The site on this PadR family transcriptional regulator, from a Thermoprotei archaeon, posed a problem of mixed chemistry. Tyrosines, a tryptophan, a valine and a proline lay among charged side chains, so a binder had to cover greasy surface without stranding polar groups away from water. The effects described here are likely but unverified, since structures and outcomes alike were computed rather than measured.

The target sequence was: MFRRKFYRKIKKELSAGFYAVIIMMILSKYGACYGYKILKIIQELSQGFLKPSESTIYELLHSLQKEGVVKSYWAEVSGGVPRKYYELTEEGRKCLSEILSLVEDFLKAFERIRGELL

The starting minibinder, of 68 residues, was: GVPDLTPEQRFDIVMMVAAMVAKAVRAYGLNRRQARALARELLEEYVGGPVSDDFVDSAMKAVDIYLD

Here is the predicted structure of the unmutated complex.
């Protein structure tokens, strides 16, 4: 079994747990953003460590909208193709601090387990 | 021919076409072959020429997400 294949699988699984929270933080800081810009911001802020696919971004934004965390609207841009923008709902803004605390709790739990077992 | 799309333009076109196709699937009960044919037609209309299977595949992934 090839070690790089397993590494990529684990990286994908770990990354998936963070992307929704990262998107919420981006929208909180910058306001309304379109999907491709969110993709690029993730790459830039992670210094290339996180490189989500376009389909991953579509899926996450759609899921966040279904949960009521973000809302979207279409806007016209130069060149005639509409662009879909996303922004946090009031509910999304209210829950962000709780979600960040959840991430912190996971990190603390992980470090505790690591210290006991390694 | 038609100038190459920027990554931003490609992303925007995929999002819009997928929304249109998903709506048509729900409204008319399109099967996957019909939905894919519609996606290609719409992509080609916006591009002004033929599009690759990869581009159509990208749109269909987004359609699946909208239908979920």
């Amino acid at each position: 079994m090839f070690r790089r294949k397993f590494y990529r699988k684990i990286k994908k699984e770990l990354s998936a747990g963070f992307y929704a929270v990262i998107i919420m933080m981006i929208l909180s800081k910058y306001g309304a953003c379109y999907g491709y810009k969110i993709l690029k911001i993730i790459q830039e802020l992670s210094q290339g460590f996180l490189k989500p696919s376009e389909s991953t971004i579509y899926e996450l934004l759609h899921s966040l909208q279904k949960e009521g965390v973000v809302k979207s609207y279409w806007a016209e841009v130069s060149g005639g193709v509409p662009r879909k923008y996303y922004e946090l709902t009031e509910e999304g803004r209210k829950c962000l601090s709780e979600i960040l605390s959840l991430v912190e709790d996971f990190l603390k739990a992980f470090e505790r387990i690591r210290g006991e077992l390694l | 021919g038609v100038p190459d799309l920027t990554p931003e333009q490609r992303f925007d076109i995929v999002m819009m076409v997928a929304a249109m196709v998903a709506k048509a699937v729900r409204a008319y009960g399109l099967n996957r072959r019909q939905a894919r044919a519609l996606a290609r037609e719409l992509l080609e209309e916006y591009v002004g020429g033929p599009v690759s299977d990869d581009f159509v595949d990208s749109a269909m992934k987004a359609v699946d997400i909208y239908l979920d």

Each candidate carried one swap on the template, meaning the best design so far. The first changed methionine 16 to valine in the binder's first helix. The starting design had no reliable placement on the target, so Met16 had no assignable partners. The swap improved predicted binding and gave the new template. Val16 lay against the target's Trp74 and Pro82, suggesting that a compact, branched side chain fitted these strand residues better than a long, flexible one.

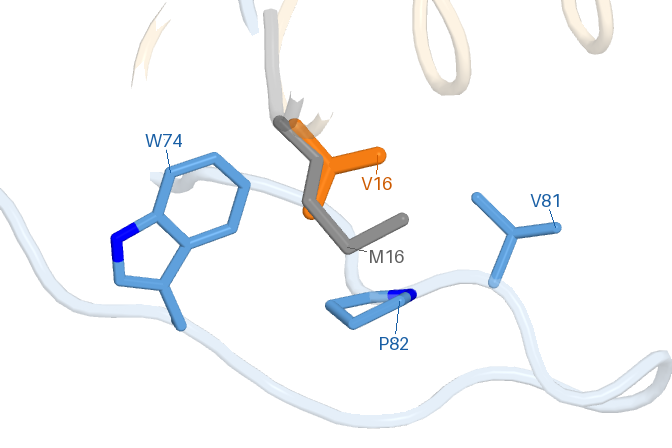
Methionine 16 to valine near the target's Trp74, Val81 and Pro82, with the old side chain gray, the new one orange and target residues blue. The close-ups each come from a single predicted structure, whose polar contacts are dashed; the text counts only contacts that most of the models share.

The next candidate changed alanine 19 to aspartate, a turn along the helix, where the alanine touched the target's Trp74. The modelled interaction was strengthened, and the swap was kept. Asp19 still touched Trp74, while the binder's Lys61 gained a hydrogen bond to the target's Ser55. The binder may have settled differently, but the local contacts did not explain the gain.

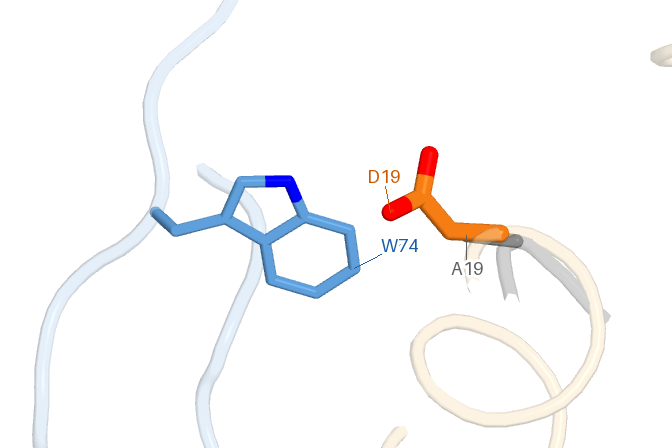
Alanine 19 to aspartate beside the target's Trp74.

Glutamate 8 to arginine reversed a charge early in the first helix. Glu8 had rested against the target's Tyr34 and Tyr36, hydrogen bonding to Tyr34 and forming a salt bridge with Arg83. Predicted affinity fell sharply, and the template stood. The variant could not be placed with confidence, plausibly because a positive side chain would repel Arg83.

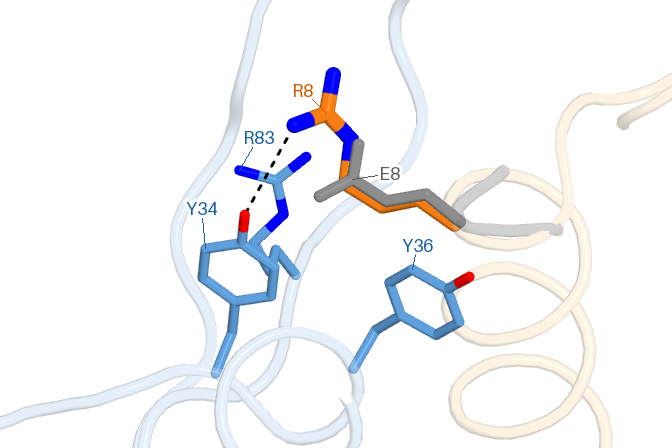
Glutamate 8 to arginine, with the target's Tyr34, Tyr36 and Arg83.

Phenylalanine 11 to leucine replaced a first-helix ring that sat among the target's Gly35, Tyr36, Glu54 and Tyr58. This complex was expected to bind far less tightly than the template, so Phe11 stayed. Again no dependable binding arrangement emerged. Leucine, though hydrophobic, probably lacked the reach and flat face needed to span these helical residues.

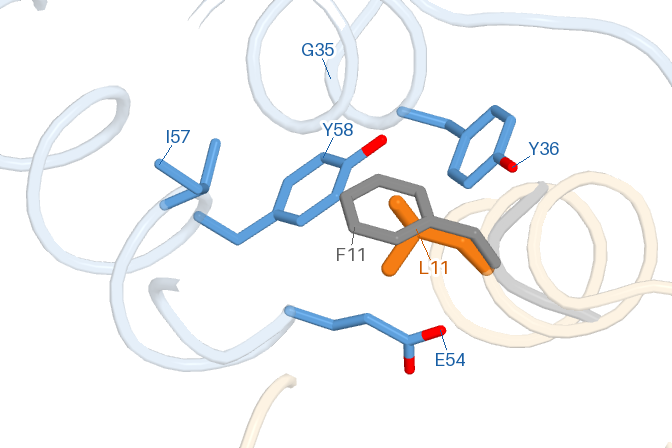
Phenylalanine 11 to leucine among the target's Gly35, Tyr36, Glu54, Ile57 and Tyr58.

Isoleucine 13 to valine shortened a first-helix side chain that touched the target's Val81. The complex was predicted to form about as readily, and the template kept isoleucine. Valine reached Val81 too, so the extra carbon apparently added little.

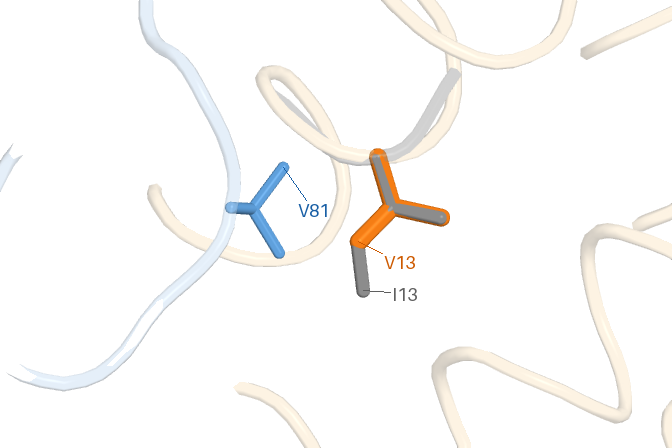
Isoleucine 13 to valine next to the target's Val81.

Phenylalanine 11 to tyrosine added a hydroxyl to the ring lying against the target's Gly35, Tyr36, Glu54 and Tyr58. It had essentially no effect on computed binding and was not carried forward. Tyr11 kept the same partners. Set beside the leucine result, this suggested that the aromatic ring mattered and the hydroxyl was merely tolerated.

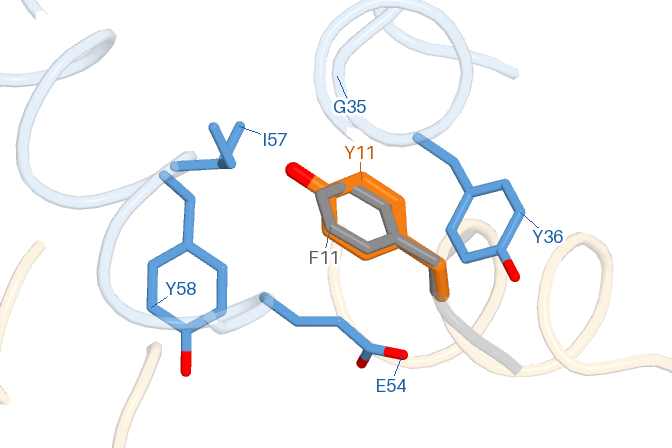
Phenylalanine 11 to tyrosine among the target's Gly35, Tyr36, Glu54, Ile57 and Tyr58.

Methionine 15 to glutamate put a charge midway along the first helix, where methionine had leaned on the target's Tyr58. The predicted interaction was strengthened, and this candidate became the template. Glu15 still met Tyr58, and also lay against the target's Lys84 and hydrogen bonded to its Tyr86. Elsewhere, the binder's Phe11 reached the target's Ile57, while its Lys61 lost both packing and hydrogen bonding with Ser55. Glutamate likely suited this spot because its carbon stem preserved packing while its carboxylate found a donor near a positive charge.

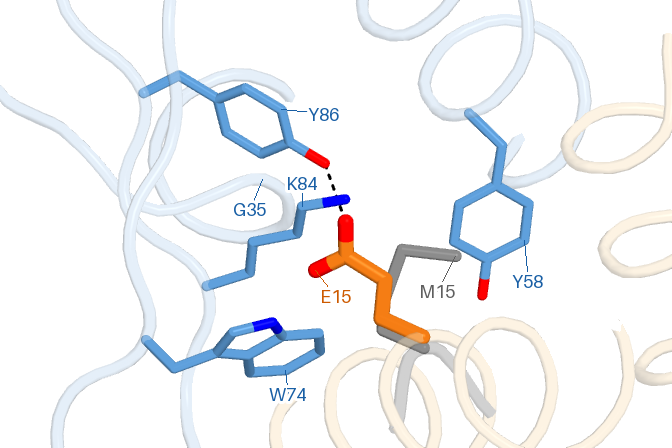
Methionine 15 to glutamate, with target residues including Tyr58, Lys84 and Tyr86.

Glutamate 8 to phenylalanine set a ring in place of the acid that engaged the target's Tyr34, Tyr36 and Arg83. Computed affinity was greatly reduced, and Glu8 was retained. Phe8 still lay against both tyrosines, but the hydrogen bond and salt bridge were gone. Together with the arginine result, this implied that the position depended on its carboxylate, and that packing alone was no substitute.

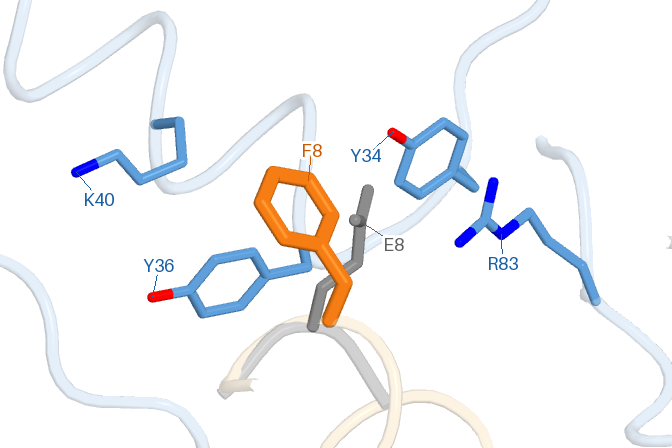
Glutamate 8 to phenylalanine, with the target's Tyr34, Tyr36, Lys40 and Arg83.

Aspartate 68 to asparagine neutralized the side chain of the binder's terminal loop residue, which made a backbone hydrogen bond with the target's Lys66. The modelled complex bound about as tightly as the template, which stayed as it was. The bond persisted, and the binder's Lys61 regained contact with the target's Ser55. A link involving the backbone presumably had little need of the charge.

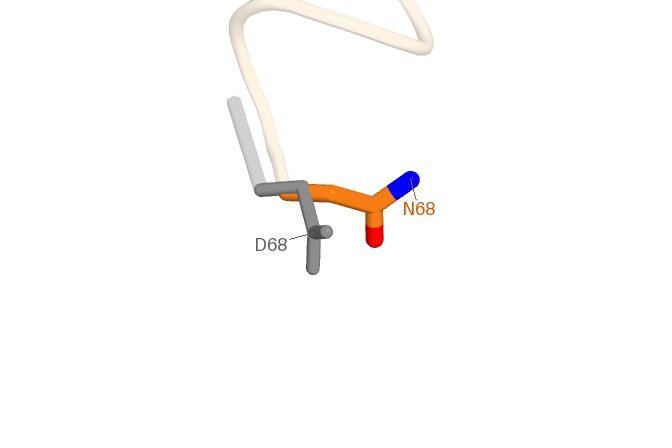
Aspartate 68 to asparagine, with no target residue near enough to draw.

Aspartate 12 to alanine removed a first-helix acid that lay against the target's Arg83 and formed a salt bridge with it. The complex was predicted to form less readily, so Asp12 remained. Ala12 only grazed the target's Val81, Pro82 and Arg83, and the binder's Glu15 lost contact with Lys84. The missing charge pair was the likely cause, although the penalty was smaller than for either swap at position 8.

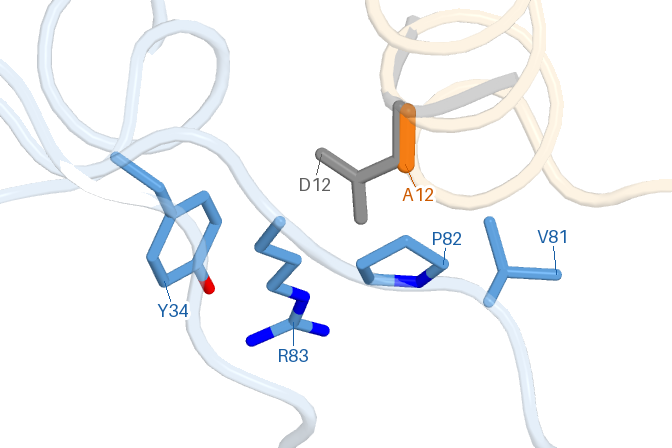
Aspartate 12 to alanine near the target's Tyr34, Val81, Pro82 and Arg83.

Tyrosine 66 to phenylalanine took the hydroxyl off a third-helix ring that touched the target's His62. This improved modelled binding and was carried forward. Phe66 met the target's Tyr58 as well as His62, and the binder's Phe11 gained a backbone hydrogen bond with Tyr58. With no hydroxyl to keep solvated, the ring could probably settle more snugly against these aromatic neighbours.

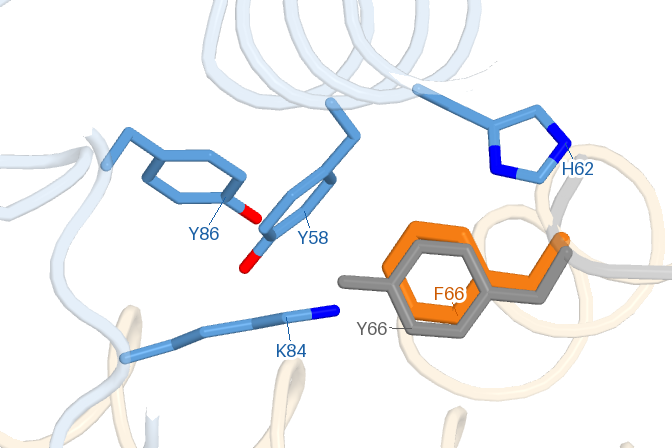
Tyrosine 66 to phenylalanine, with the target's Tyr58, His62, Lys84 and Tyr86.

Aspartate 68 to asparagine then recurred on the updated template, where Asp68 still had its backbone hydrogen bond with the target's Lys66. The predicted interaction was preserved, and the swap was not adopted. Asn68 made the same bond, again suggesting that this side chain's charge mattered little.

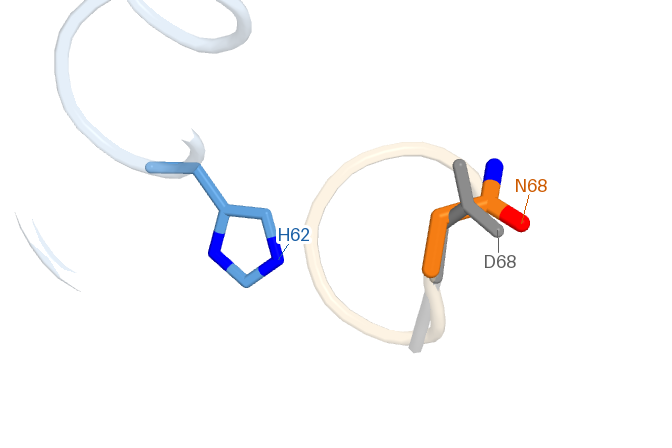
Aspartate 68 to asparagine, shown with the target's His62.

Phenylalanine 66 to aspartate exchanged the ring resting on the target's Tyr58 and His62 for a short acid. Expected affinity dropped steeply, and the template kept Phe66. Asp66 found no lasting partner. The binder's Tyr46 also parted from the target's Pro82, its Ile65 parted from Ser55, and its Phe11 lost the backbone bond with Tyr58. Such scattered losses suggested that a ring here helped seat the whole binder, something a small charged group could not do.

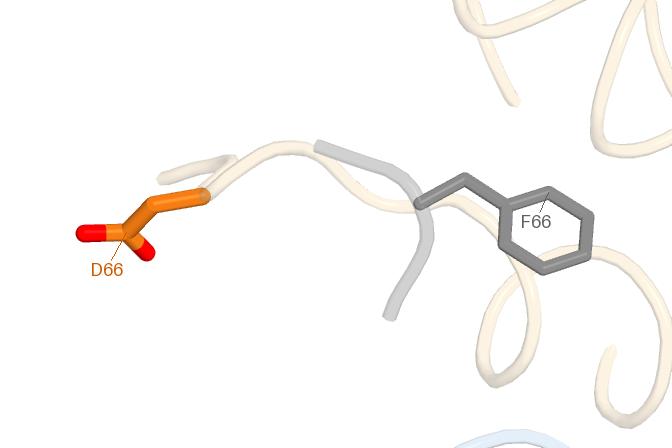
Phenylalanine 66 to aspartate, with the old binder superimposed on the new pose and no target residue near enough to draw.

Glutamate 45 to glutamine neutralized a second-helix residue that had no persistent contact with the target. The complex was computed to bind about as tightly as the template, which was left unchanged. Gln45 was equally unengaged, which probably explained the indifference.

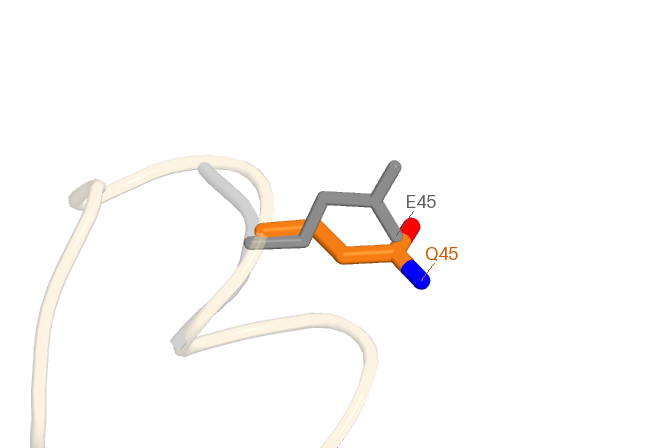
Glutamate 45 to glutamine, with no target residue within drawing range.

Glutamate 41 to lysine reversed the charge at another second-helix position lacking a stable partner on the target. The modelled complex formed about as readily, and Glu41 stayed. Lys41 found no partner either, although the binder's Phe66 gained a backbone hydrogen bond with the target's His62. The charge seemed too far from the interface to matter.

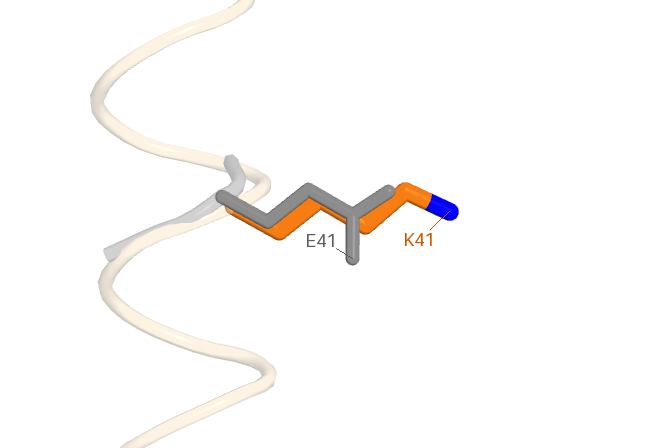
Glutamate 41 to lysine, with no target residue close enough to show.

Tyrosine 46 to histidine put a smaller, more polar ring where the second helix touched the target's Val81 and Pro82. The swap had no appreciable effect on predicted binding, and the template retained tyrosine. His46 only brushed Pro82, so the packing it gave up was probably peripheral.

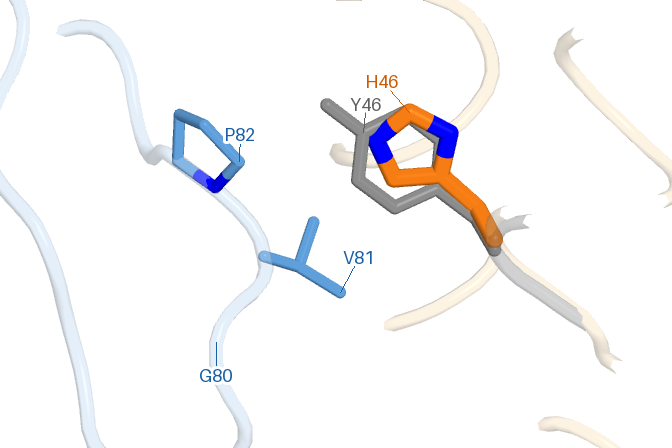
Tyrosine 46 to histidine beside the target's Gly80, Val81 and Pro82.

The best design overall combined methionine 16 to valine, alanine 19 to aspartate, methionine 15 to glutamate and tyrosine 66 to phenylalanine. It ranked far above the start, with a confidently predicted interface.

Its sequence was: GVPDLTPEQRFDIVEVVADMVAKAVRAYGLNRRQARALARELLEEYVGGPVSDDFVDSAMKAVDIFLD

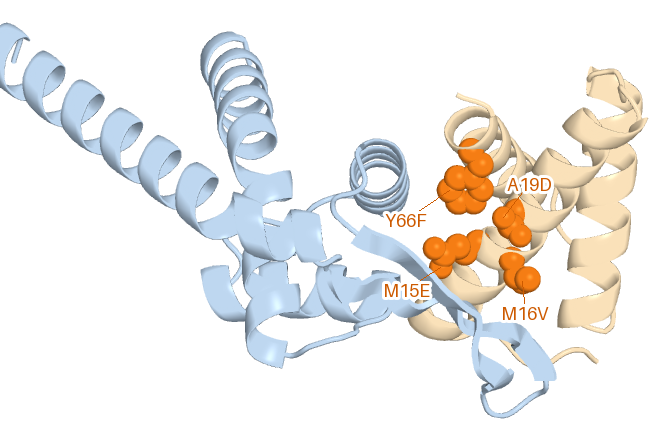
The whole final complex, with the target pale blue, the binder pale orange and side chains that differ from the start as orange spheres.

Taken together, the predictions favored a first helix that matched the target's chemistry patch by patch. They called for acids at binder positions 8 and 12, facing the target's Arg83, and for glutamate at 15, near its Lys84 and Tyr86. Between these they favored phenylalanine or tyrosine at 11, reaching from the target's Tyr36 to Tyr58. Beside the target's Trp74 they preferred compact valine at 16 and, for less clear reasons, aspartate at 19. On the third helix they favored phenylalanine at 66 against the target's Tyr58 and His62, a surface shared by the binder's Ile65, which was never varied.

Binder positions 13, 41, 45, 46 and 68 tolerated the swaps tried. The changes to avoid, by these predictions, were losing the acid at 8 or 12, trading the ring at 11 for a smaller aliphatic side chain, and putting a short acid in place of the ring at 66.